The target is the ribosome hibernation promoting factor of Chthonomonadetes, possibly a single domain of it.

Target sequence: MRISIKSRDGAVPDKLRVYAEKKLGKLTRYFQSIQAAELSQFVERGQHIVELSVEGDGVLMRSQERCGDPFAAVDNAVDKMERQVKRFKTRRRSERQRAGNSRDEELAATALESGWTEDEEDEEALPPITRRKRFPMKPMPPEEAARQMELLDHSFFLFLNEETGTVNVLYRRRGGGYGIIEPET

Starting binder, a 64-residue miniprotein: SGYRILYIEEAVVDGDELIVAVRDENGNERRHISSFPDDPEVYEESLERALRDVLEFVERMMRQ

The site includes the target's strand from V59 to R66, the helix bearing K80 and F88, the loop from R134 to M137, and a sheet face with F156, L158, V169, Y171 and I181. The binder presents three strands and a helix. All structures and binding changes here are computed, and none is confirmed by measurement. Substitutions always refer to the binder, and each mutant is compared with its parent, the best design so far.

## Mutant 1: E45D and D53E

The predicted affinity of E45D with D53E is about level with the parent's. In the helix, the shorter D45 loses a salt bridge to target R45 but also escapes the like charge of target E44, so the effects may cancel. E53 keeps the bridge to target R62. The parent stays.

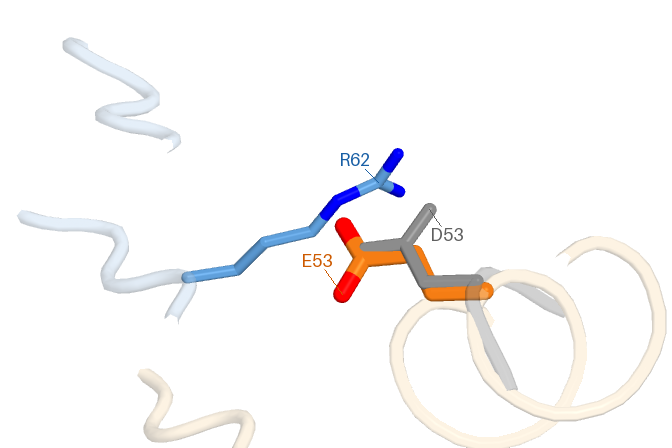
D53E beside target R62, with the old side chain gray, the new one orange and target residues blue. The close-ups each come from a single predicted structure, whose polar contacts are dashed; the text goes by what most predictions agree on, which may be fewer bonds.

## Mutant 2: I8L and E9A

If I8L and E9A go in, the parent is expected to be much the better binder. Position 8, in the first strand, loses its backbone hydrogen bond to target F135, and alanine cannot replace E9's salt bridge to target R134. Binder L6 also lets go of target M137, suggesting that this whole edge loosens. Both substitutions are dropped.

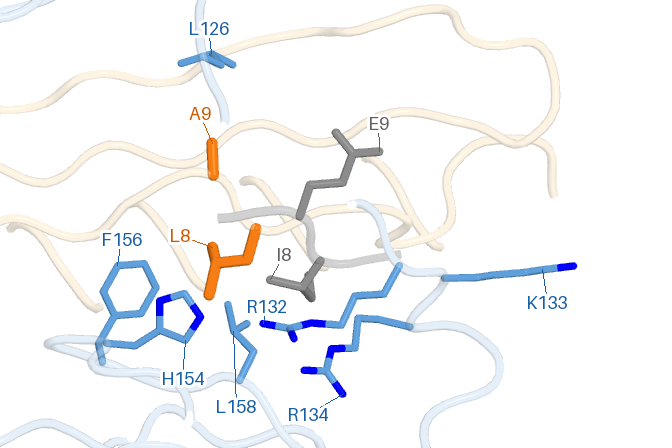
I8L and E9A, with target R132, K133, R134 and F156.

## Mutant 3: S35E

Computationally, S35E binds less well than the parent. This third-strand position keeps its backbone bonds to target R62 and Q64, but trades a hydrogen bond to target Q84 for a salt bridge to R87. Binder D16 loses its bridge to target K80. Glutamate may be too large here, and serine stays.

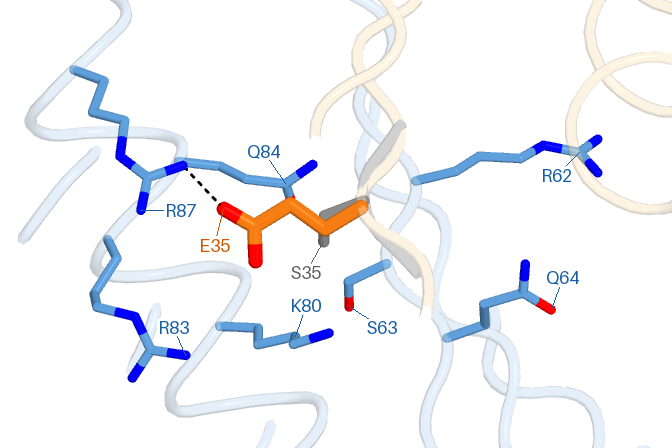
S35E among target R62, Q64, K80, Q84 and R87.

## Mutant 4: R31V and S35T

The binder bearing R31V and S35T is predicted to hold the target better than the parent. V31 gives up a salt bridge to target E95, but escapes the like charge of target R132 and still lies against F88. T35 hydrogen-bonds to target S63 instead of Q84. Both new residues are β-branched, which may steady the third strand, though their contributions cannot be separated. This becomes the parent.

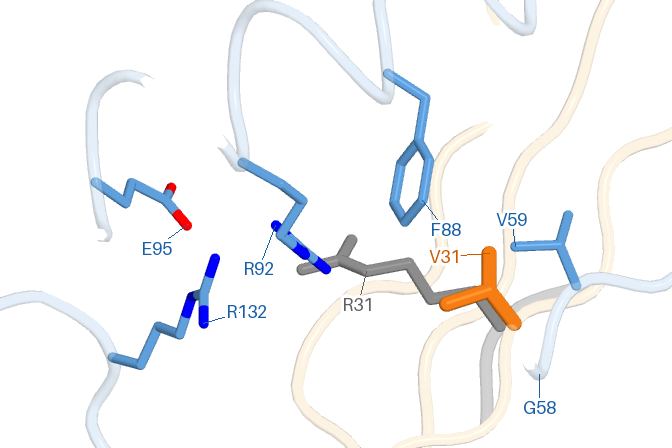
R31V with target G58, V59, F88, E95 and R132.

## Mutant 5: A50E

Adding A50E should weaken binding. A50, in the helix, has no lasting target contact, whereas glutamate forms a salt bridge to target R62 and a hydrogen bond to Q64. However, binder V31 loses its backbone bond to target G58, and binder I19 leaves target F88. The new contacts may come at the cost of the fit nearby, so alanine stays.

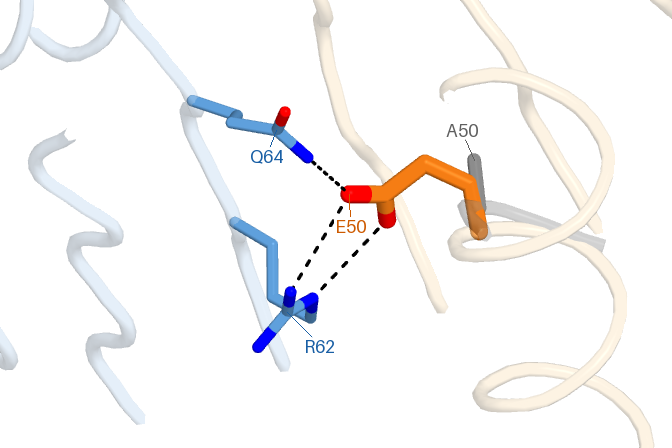
A50E beside target R62 and Q64.

## Mutant 6: R23L and L51S

With R23L and L51S, binding probably remains about the same. L23, in the second strand, still touches target R134 but no longer repels it. In the helix, L51 covers target F156, V169, Y171 and I181, while serine reaches only V169. Charge relief may offset the lost packing, or binder L47 and E48 may compensate through new contacts with target Y171 and I181. The parent stays.

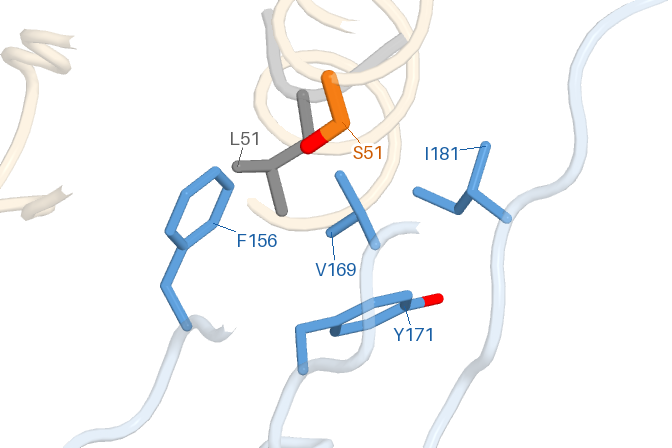
L51S with target F156, V169, Y171 and I181.

## Mutant 7: Y7L and E9P

Y7L with E9P gives a large predicted loss of affinity. Y7 lies along target R134, F135 and P136, and leucine keeps none of this. P9 touches target F156 but forfeits the salt bridges to R132 and R134. Proline, lacking an amide hydrogen, suits strands poorly, which may explain why binder L6 and I8 lose their backbone bonds to the target. Neither is kept.

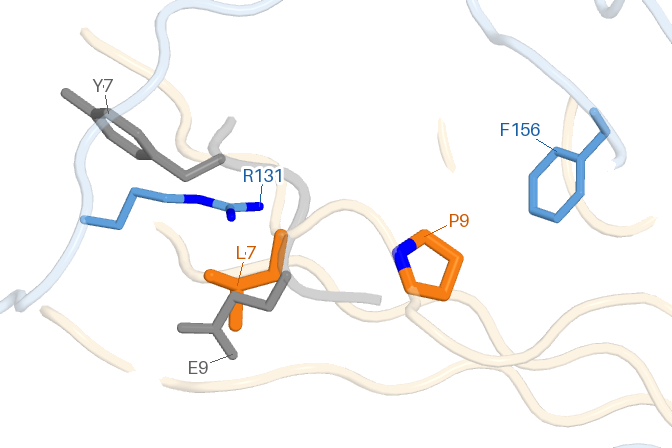
Y7L and E9P with target R131 and F156, the old binder laid onto the new pose.

## Mutant 8: S46K and E56F

If S46K and E56F are made, the parent is expected to remain the better binder. Both helix positions start with only glancing contacts. K46 gains a salt bridge to target E44, while F56 finds no steady partner. As in mutant 5, binder I19 and V31 lose contacts with target F88 and G58, perhaps outweighing the new bridge. The parent stays.

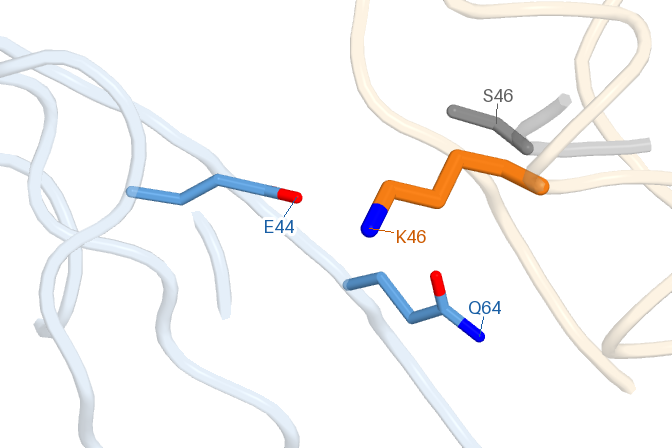
S46K near target E44 and Q64.

## Mutant 9: H32I and T35S

In the computation, H32I with T35S binds comparably to the parent. The side chain at 32, in the third strand, moves from target R62 to L60. S35 keeps the hydrogen bond to target S63 and regains the one to Q84, so either small hydroxyl residue seems acceptable. Neither substitution is carried forward.

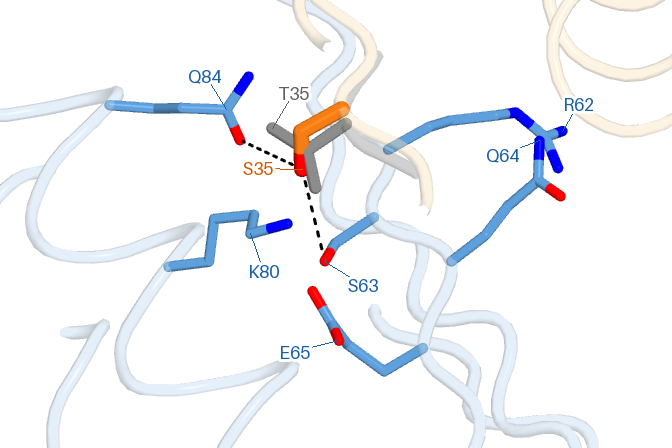
T35S among target R62, S63, Q64, K80 and Q84.

## Mutant 10: I5Q and S34A

The binder with I5Q and S34A is modelled as gripping the target better than the parent. Position 5, in a loop, only grazes target P136, and now M137 too; position 34, in the third strand, grazes target R62 before and after. Binder R49 gains a salt bridge to target E44, but the substituted residues' own contacts do not explain the result. This is the new parent.

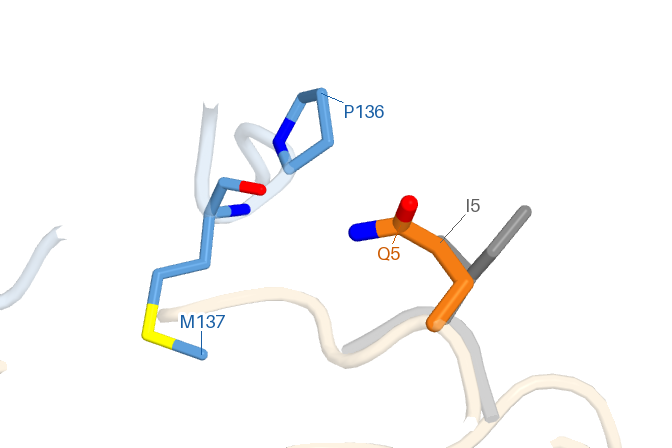
I5Q near target P136 and M137.

## Mutant 11: L6F and R60N

Introducing L6F and R60N should make little difference to binding. The backbone bond from position 6 moves from target M137 to F135, and that from binder I8 moves from target F135 to K133. The pairing seems to shift register and survive. In the helix, N60 loses only marginal contacts. The parent stays.

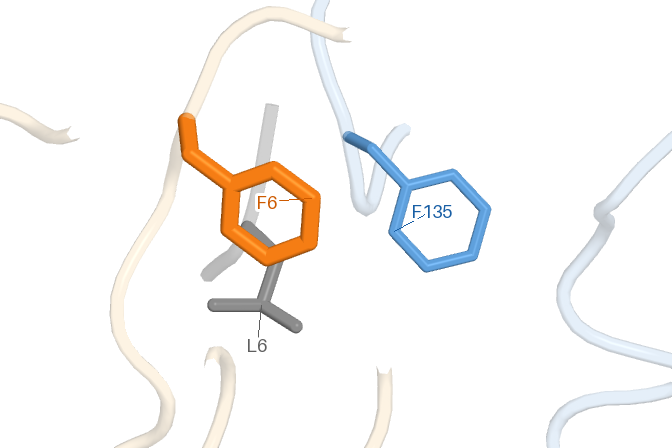
L6F beside target F135.

## Mutant 12: I33V and F57Q

With I33V and F57Q, predicted binding deteriorates sharply. I33 fits among target V59, M61, Q84 and F88. The shorter valine keeps the backbone bonds but no longer reaches V59 or F88. In the helix, Q57 rests against target L60, which F57 only brushes. An underfilled hydrophobic patch is a plausible cause, though F57Q may contribute. Both are dropped.

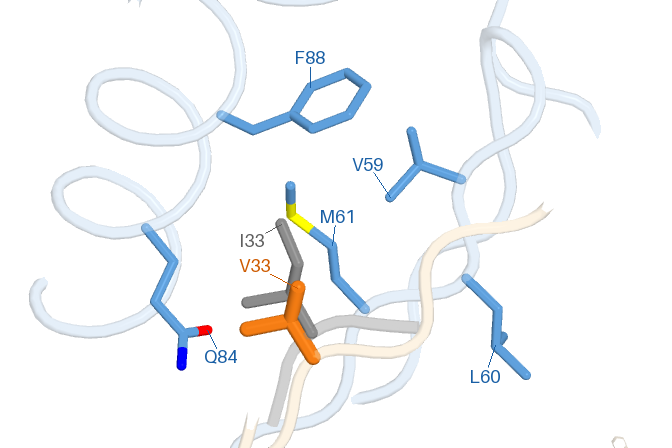
I33V among target V59, M61, Q84 and F88.

## Mutant 13: I33M and P40E

I33M with P40E brings a predicted loss of affinity. Methionine keeps all of isoleucine's partners, and loop position 40 only grazes target R174 either way, so these contacts offer no clear explanation. Methionine's flexibility, or the loss of proline's rigidity, may be the cost. The parent stays.

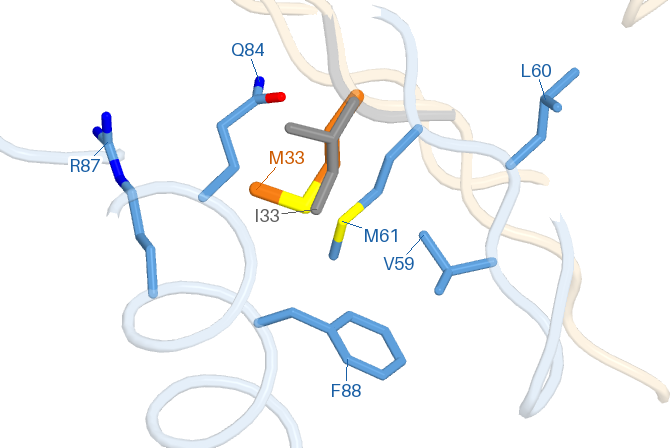
I33M among target V59, M61, Q84 and F88.

## Mutant 14: H32F

If H32F goes in, the parent is expected to be outperformed. Histidine touches target L60 and hydrogen-bonds to its backbone. Phenylalanine gives up that bond but lies against both L60 and target R62. A larger, nonpolar ring plausibly covers the leucine and the arginine's aliphatic stem better. This mutant becomes the parent.

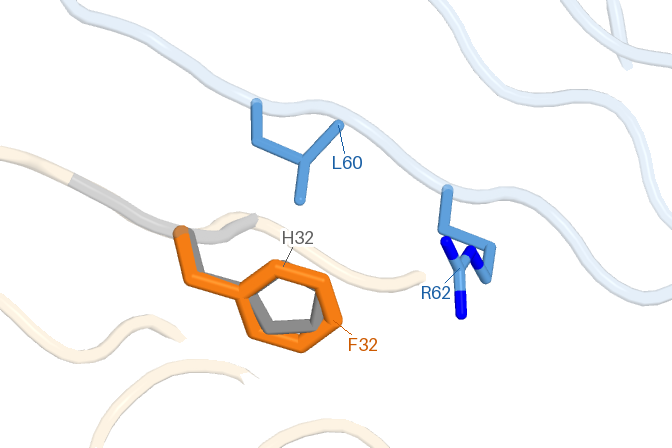
H32F against target L60 and R62.

## Mutant 15: A50E and V58A

Computationally, A50E with V58A binds far worse than the parent. E50 again hydrogen-bonds to target Q64, now without the bridge to R62, and binder R49 loses its packing against that glutamine. A58, further along the helix, still touches target L158 with less nonpolar surface. A50E is unfavorable alone in mutant 5, and V58A may add to the penalty. Neither is kept.

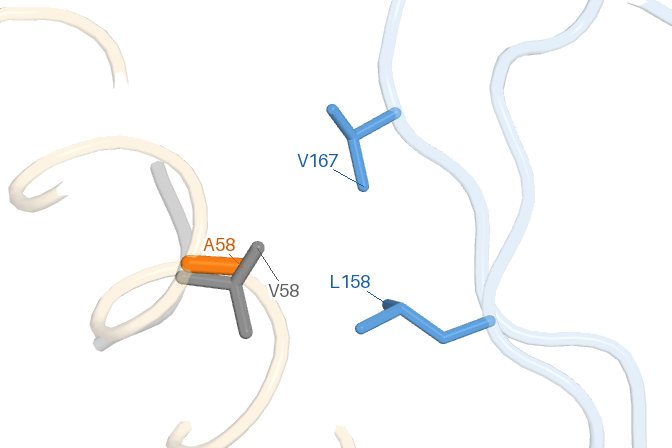
V58A beside target L158 and V167.

## Mutant 16: I8V and R52K

The binder bearing I8V and R52K is predicted to hold the target about as well as the parent. V8, β-branched like isoleucine, preserves the backbone bond to target F135. K52, in the helix, still lies against target I181 but loses a hydrogen bond to the backbone of E182, at no evident net cost. The parent stays.

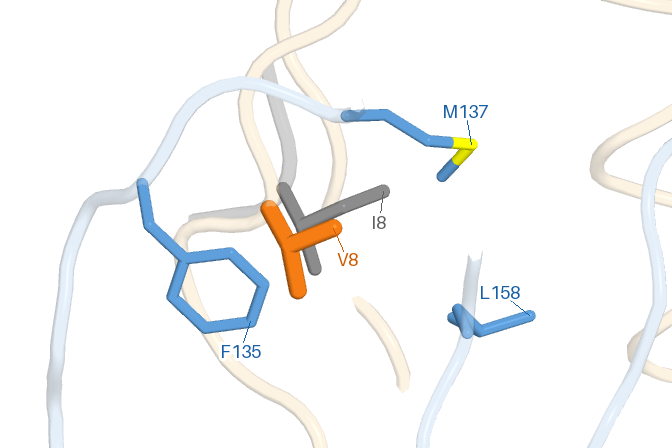
I8V near target F135, M137 and L158.

## What the target wants

The best design is mutant 14, which carries I5Q, R31V, H32F, S34A and S35T and is predicted to bind far better than the starting binder.

Final sequence: SGYRQLYIEEAVVDGDELIVAVRDENGNERVFIATFPDDPEVYEESLERALRDVLEFVERMMRQ

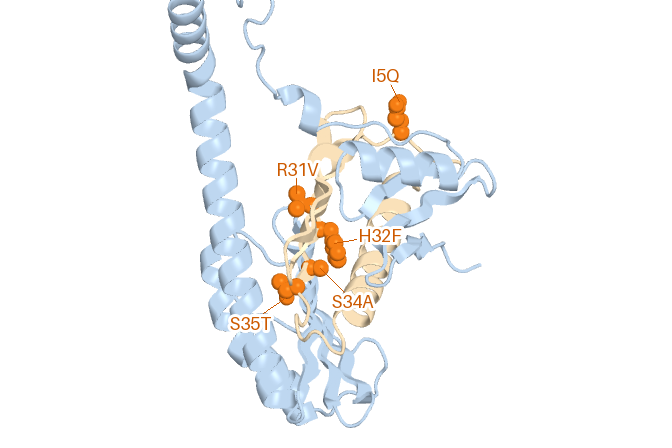
The final complex, with the target pale blue, the binder pale orange and side chains that differ from the start as orange spheres.

The predictions favor a third strand paired with the target's backbone from G58 to Q64. It does best with valine at 31 and isoleucine at 33 against target F88, an aromatic ring at 32 over target L60 and R62, and a small hydroxyl residue at 35. They also favor keeping binder L6 and I8 bonded to the target's R134–M137 loop, with tyrosine at 7 and an acid at 9, although those residues are only changed in pairs.

In the modelled helix, binder L51, V54, L55 and V58 cover the target's nonpolar sheet face, with L51 apparently replaceable alongside R23L. An acid at 53 meets target R62.

The predictions disfavor glutamate at 35 or 50, and paired changes that replace E9 or I33. A new salt bridge is not enough for a predicted gain, particularly when existing packing and backbone bonds are lost with it.